# Reading a minibinder interface, one mutation at a time

The target is a bacterial GDSL-like lipase acylhydrolase.

Target sequence: MTKVVLFGDSLTAGVFNGHPTGIFTRLLEDKFPDVQFINRGLPGDQTRNACKRLRSDVLSETPDLVVIFFGTNDVSSQEVFLANYHNNLAYMLTSIKPNKCILITPGISGPTRQNLRPLEKMEQYAEETLAVAQEFEIPALDWYDHCKDQAPTKLLQADDLHYSEAAYQQLVEQLEPLLAKKLTNLN

Starting binder: SEKETRDLKSALLMRVRRLRRRFPGDAVLDELERQVQRDDNTYADLEDLFDDLFEVGNARIDEARRAA

This is the structural model for those sequences.
Amino acid sequence: MTKVVLFGDSLTAGVFNGHPTGIFTRLLEDKFPDVQFINRGLPGDQTRNACKRLRSDVLSETPDLVVIFFGTNDVSSQEVFLANYHNNLAYMLTSIKPNKCILITPGISGPTRQNLRPLEKMEQYAEETLAVAQEFEIPALDWYDHCKDQAPTKLLQADDLHYSEAAYQQLVEQLEPLLAKKLTNLN
Amino acid sequence: SEKETRDLKSALLMRVRRLRRRFPGDAVLDELERQVQRDDNTYADLEDLFDDLFEVGNARIDEARRAA
């Protein structure tokens, strides 16, 4: 059975009301019932700390593909400059092997979170994610671009940070063709 | 495998050269490239060098941030 690791933060974990729910995994399993999805979302995580768990949480699973989704907490962190974010993603891609990876950019933040996560920085980190994907010649979902013109109340929970069910449905719909292409190339 | 070792070596050379362009004349990065290029590296040797390169890369970025 093909194994796909979902590597990310609380947005990967599918946090609702403070609890990981697995909604992202469940919606992907509905689209790809013959694929084993392993969720490695860690609430609060950013790429500097994510690199420290890469071997134990990702490489140990010997995955066929890895979906990498970070940036939202990197933007708000005083420990992760843009150049660190780039270096950290490059480390992940090299360790996993680039041809096994798909990147997802950070999305949007809501108004009450924009002091630490201004949309300009969310966009800057999304652009950097795309630049890394281009450097390594791998697919990336420009999730920021997909989200930027939608009302935050459609995509975000009341905390202006975590995603609604509608946002997860859209995320999976946008990810599906990238993932399907990779899965076809494995056969 | 021999292919996996070759692939990791190529990836490391790409990474160290990118960092050397950003931090020209850095003796540690220069030495890391020389060590990555050695023909006798095992896969495990390259993994150790990769971890060293990652740590040095972030240390140099952190240093440049503080200097700015």

Every structure and outcome here is a computed prediction, and none has been tested at the bench.

## The middle of helix 3 and its neighbour, helix 1

Round 1. Each mutation is made on the reference, the best design so far, which for now is the starting binder. Its Phe54, on helix 3, rests against target Cys51, Asn88 and Tyr91. Does F54W strengthen predicted binding?

Result: No, predicted binding gets weaker. The variant has no reliable placement on the target, perhaps because tryptophan's double ring needs more room than this spot offers.

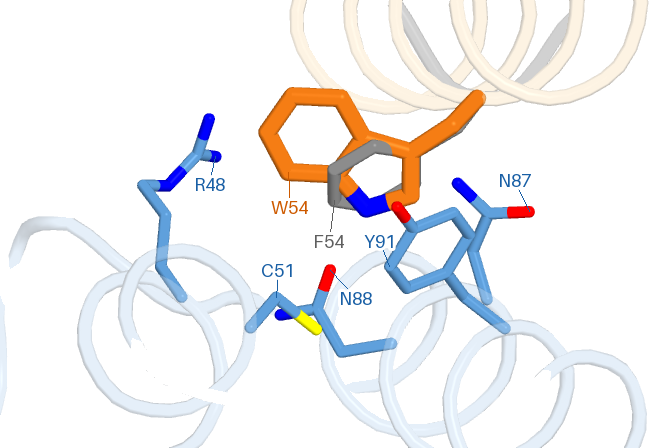
F54W laid onto the reference pose near target Cys51, Asn88 and Tyr91, with the old side chain gray, the new one orange and target residues blue. In every panel, a dashed line is a polar contact in that particular model; only those that persist from model to model count as bonds in the text.

Round 2. On helix 1, binder Met14 makes no consistent contact with the target. Is M14F likely to harm binding?

Result: No, it is predicted to be neutral, and Met14 stays. The new ring leans on target Glu135, and binder Glu4 gains a salt bridge to target Lys97. Extra contacts do not always make a better design.

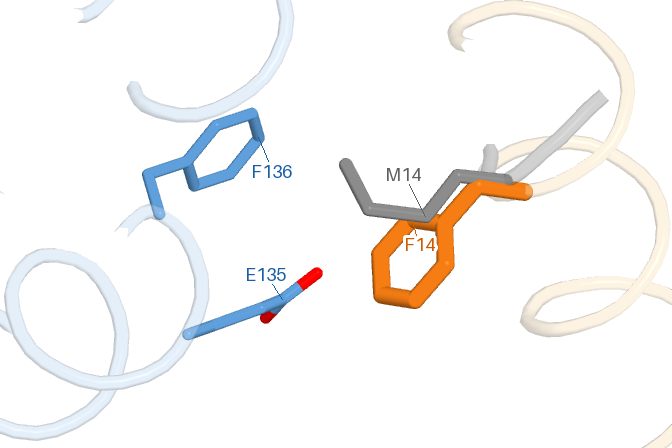
M14F beside target Glu135 and Phe136.

Round 3. Back on helix 3, binder Ile61 lies against Ala83, Asn84 and Asn87 on a target helix. Would I61K be expected to make binding worse or better?

Result: Worse, according to the prediction. No dependable bound arrangement emerges. A plausible reason is that lysine brings a charge and a long, flexible chain to a place suited to compact, nonpolar packing.

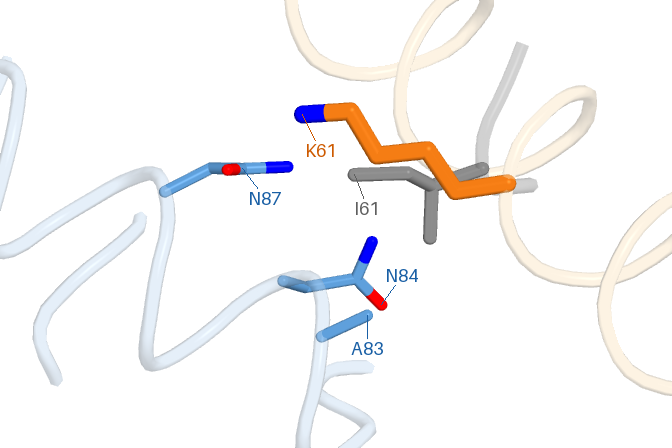
I61K beside target Ala83, Asn84 and Asn87.

Round 4. I61M keeps a nonpolar side chain where the binder meets target Ala83, Asn84 and Asn87. Could it weaken the modelled interaction?

Result: Yes, it is predicted to weaken it. The variant's position on the target is uncertain. Being greasy is apparently not enough, and isoleucine's stiffer, branched shape may be what fits.

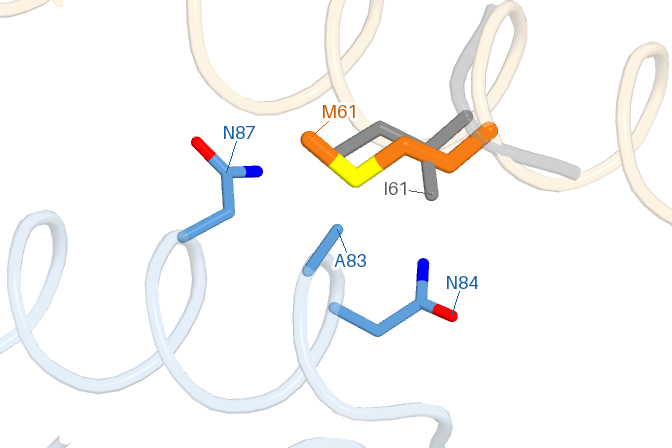
I61M with target Ala83, Asn84 and Asn87.

Round 5. F54S puts a small polar side chain in place of the binder ring that touches target Cys51, Asn88 and Tyr91. Is this variant predicted to bind more tightly than the reference?

Result: No, computed binding is weaker. The binder finds no convincing pose, probably because serine cannot reach across the surface the ring covers. Together with F54W, this suggests a preference for an intermediate size.

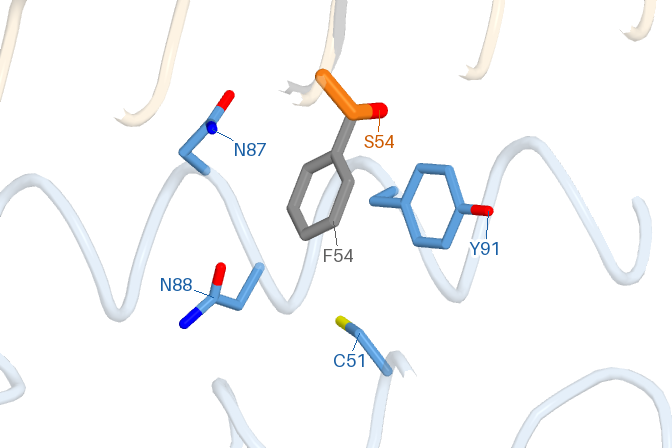
F54S overlaid on the reference pose, with target Cys51, Asn87, Asn88 and Tyr91.

Round 6. Binder Asn58, one helical turn from Phe54, hydrogen bonds to target Asn84, Asn87 and Asn88. Is predicted binding better after N58G, or not?

Result: Not better; it is predicted to be worse. The modelled complex is too uncertain to read contacts from. An amide can both donate and accept hydrogen bonds, which suits a cluster of asparagines. Glycine presumably gives up that network and may also loosen the helix.

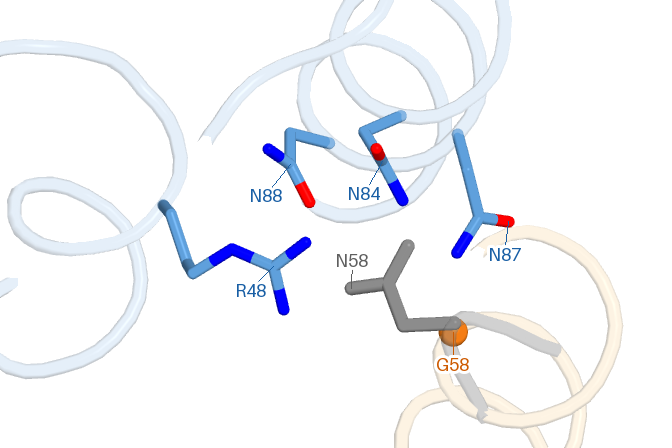
N58G overlaid on the reference pose, with target Arg48, Asn84, Asn87 and Asn88.

## The flanks around target Ala83 and Tyr91

Round 7. Binder Arg22, on helix 1, only grazes target Ala83. Does R22Q strengthen modelled binding?

Result: No, predicted binding stays about the same, and Arg22 is kept. Glutamine brushes Ala83 just as lightly, so this position probably contributes little with either side chain.

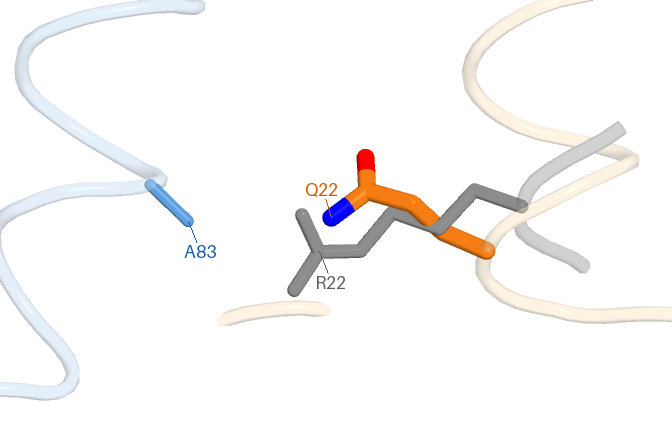
R22Q near target Ala83.

Round 8. Binder Phe50, on helix 3, presses against target Tyr91, Thr94 and Ser95. Is F50Y, which adds a hydroxyl to the ring, likely to harm binding?

Result: Yes, it is predicted to be harmful. The variant cannot be placed with confidence. Space here may already be tight, leaving no room for a longer side chain.

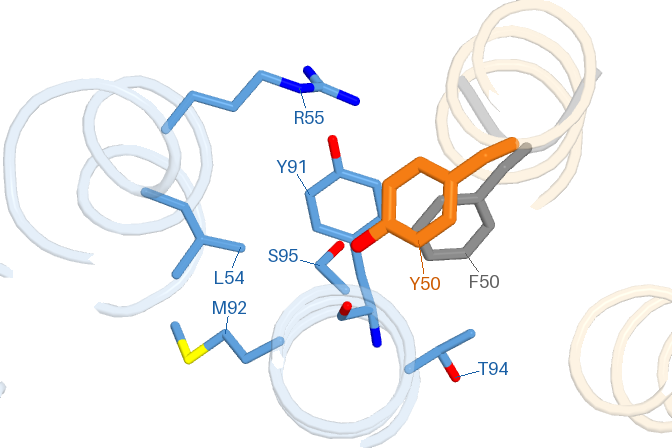
F50Y overlaid on the reference pose, among target residues including Arg55, Tyr91, Thr94 and Ser95.

Round 9. I61N places a polar amide where binder Ile61 meets target Ala83, Asn84 and Asn87. Hypothetically, would it make binding worse or better?

Result: Worse, in the prediction, so the starting binder remains the reference. No trustworthy pose appears, even though asparagine could in principle pair with the target's amides. With lysine and methionine also falling short, the site seems to favor both isoleucine's shape and its nonpolar character.

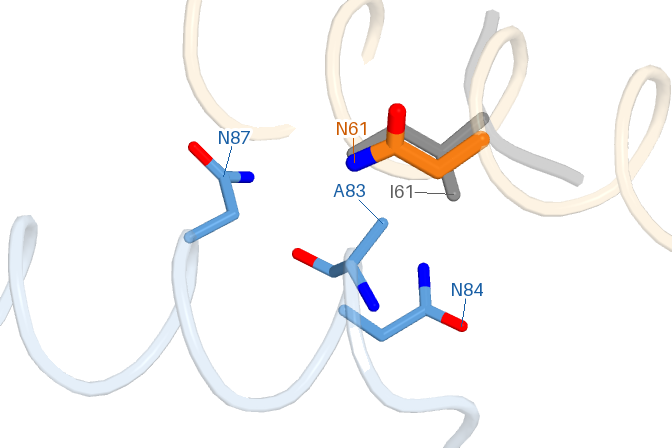
I61N with target Ala83, Asn84 and Asn87.

## The target's Phe81 loop and the central patch

Round 10. Near the end of helix 3, binder Arg65 lies against Phe81 in a target loop. Could reversing its charge with R65E weaken the modelled interaction?

Result: Unlikely; it is predicted to strengthen it greatly, and R65E becomes part of the reference. Glu65 touches the same Phe81, so the contacts do not explain the gain. One possibility is that a negative charge is more welcome in the region of target Arg48, which pairs with binder Asp62 a turn away.

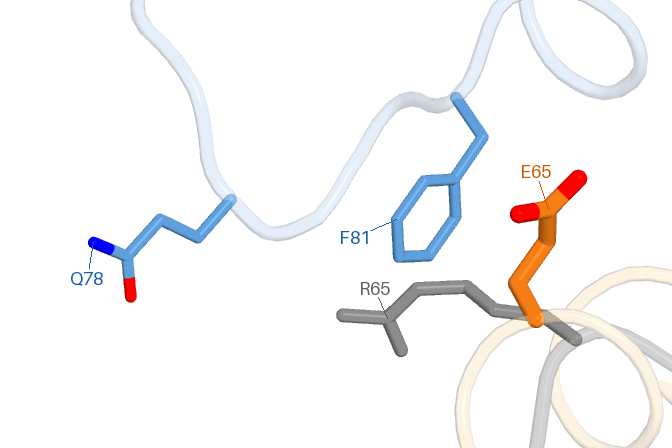
R65E beside target Gln78 and Phe81.

Round 11. In the new reference, binder Phe54 contacts target Cys51, Asn87, Asn88 and Tyr91. Is the F54H variant expected to bind more tightly?

Result: No, predicted binding is essentially unchanged, and Phe54 stays. Histidine sits against Cys51, Asn87 and Tyr91, with a backbone hydrogen bond to Asn87 and a hydrogen bond to Asn88. Set beside tryptophan and serine, both tested before R65E, it suggests that a single flat ring is what matters.

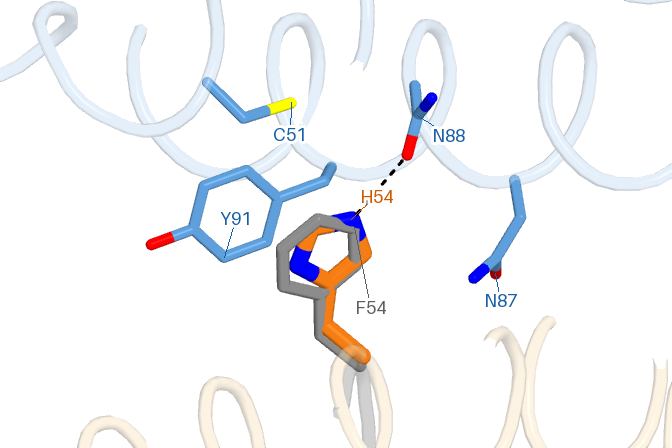
F54H among target Cys51, Asn87, Asn88 and Tyr91.

Round 12. Binder Glu65 rests on target Phe81, and E65V offers that ring a short nonpolar partner. Is computed binding better afterwards, or not?

Result: It is not; predicted binding is far worse. Valine still touches Phe81, so that contact alone cannot account for the drop. The lost charge may matter, as may valine's lower tendency to form a helix.

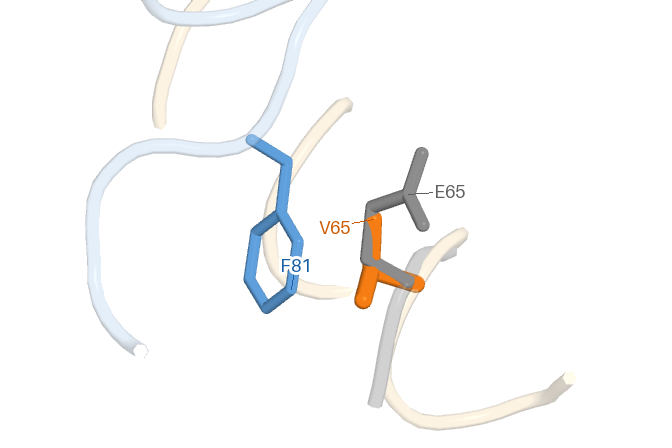
E65V next to target Phe81.

Round 13. E65M swaps the same binder glutamate, lying on target Phe81, for a long, uncharged side chain. Does it strengthen predicted binding?

Result: No, modelled binding gets weaker, and Glu65 stays. Methionine also keeps the Phe81 contact. Since it is comfortable in helices, the negative charge looks like the simplest explanation for glutamate's lead over arginine, valine and methionine.

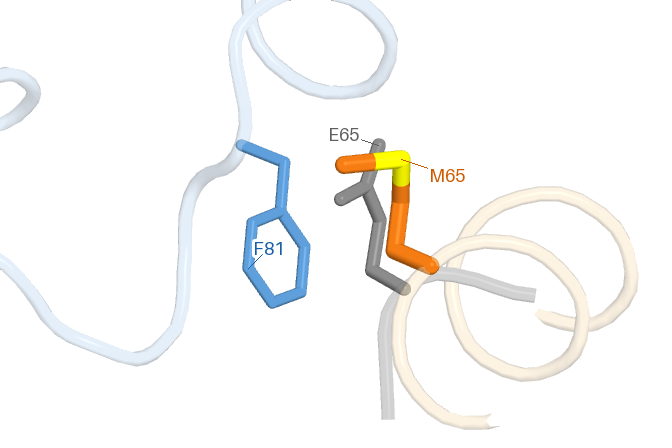
E65M next to target Phe81.

## The patch at target Tyr91, Thr94 and Ser95

Round 14. Binder Phe50 covers target Tyr91, Thr94 and Ser95. Is trimming it with F50V likely to harm binding?

Result: No, it is predicted to be highly beneficial, and F50V joins R65E in the reference. Valine keeps Tyr91 and Thr94 but no longer reaches Ser95.

Other binder contacts shift too. Arg15 loses its salt bridge to target Glu135 and settles against target Phe136, Arg18 gains a salt bridge to target Glu128, and Phe54 gains a backbone hydrogen bond to target Asn87. Removing bulk may let the whole binder seat itself better, which would also fit tyrosine's poor showing.

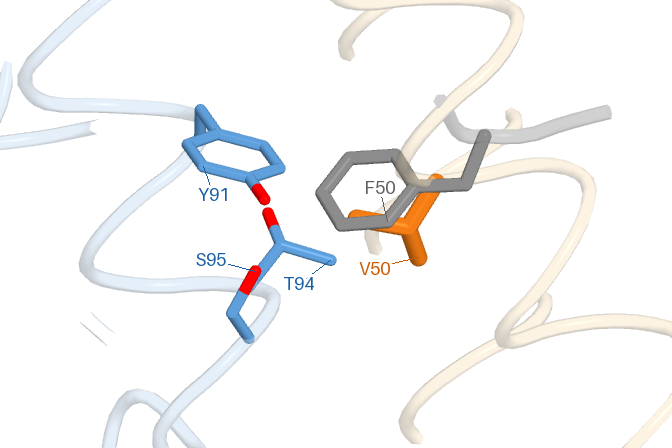
F50V with target Tyr91, Thr94 and Ser95.

Round 15. Binder Val50 touches target Tyr91 and Thr94. Would V50N, similar in size but polar, be expected to make binding worse or better?

Result: Better, by prediction, and Asn50 is carried forward. It keeps valine's contacts and adds a hydrogen bond to target Ser95. On helix 1, binder Glu4 now meets target Lys97, and binder Leu12 meets target Thr94. Asparagine probably retains the advantage of small size while giving the serine hydroxyl a partner.

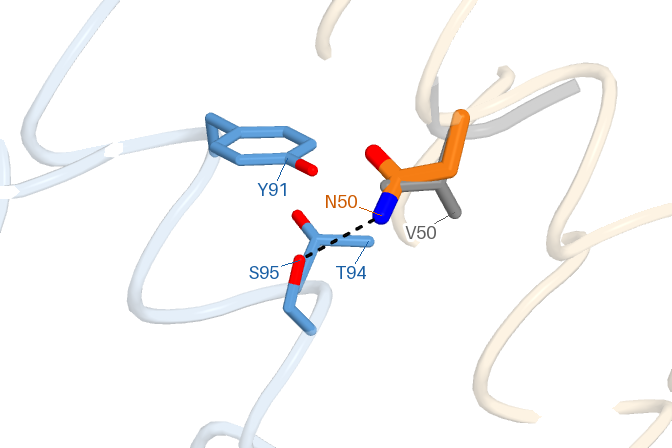
V50N with target Tyr91, Thr94 and Ser95.

## The whole interface

The best design in the series differs from the start by F50N and R65E. It ranks far above the starting binder, and its interface is predicted with confidence.

Final binder: SEKETRDLKSALLMRVRRLRRRFPGDAVLDELERQVQRDDNTYADLEDLNDDLFEVGNARIDEAERAA

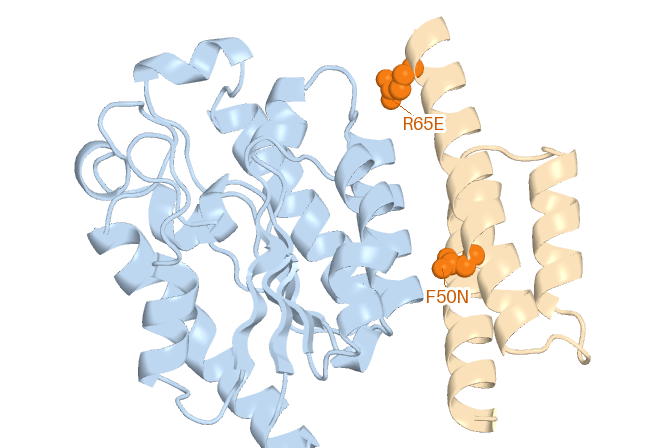
The final complex, with the target pale blue, the binder pale orange and the changed side chains, Asn50 and Glu65, as orange spheres.

## What this target wants from a binder

The predictions favor an interface built along binder helix 3. Position 54 suits a single ring, phenylalanine or histidine, against target Cys51 and Tyr91. Position 58 suits asparagine, bonded to target Asn84, Asn87 and Asn88, and position 61 suits isoleucine beside target Ala83. At the ends of this strip, they favor a small polar asparagine at 50, reaching target Ser95, and glutamate at 65 by target Phe81.

Other modelled contacts were never tested by mutation. Binder Asp51 and Asp62 form salt bridges to target Arg55 and Arg48, respectively. From helix 1, Arg18 pairs with target Glu128 and Glu135, while Leu8, Leu12 and Arg15 gather around target Thr94.

The predictions argue against bulky rings at binder position 50, tryptophan or serine at 54, glycine at 58, and lysine, methionine or asparagine at 61. At 65, they disfavor arginine and the nonpolar valine and methionine.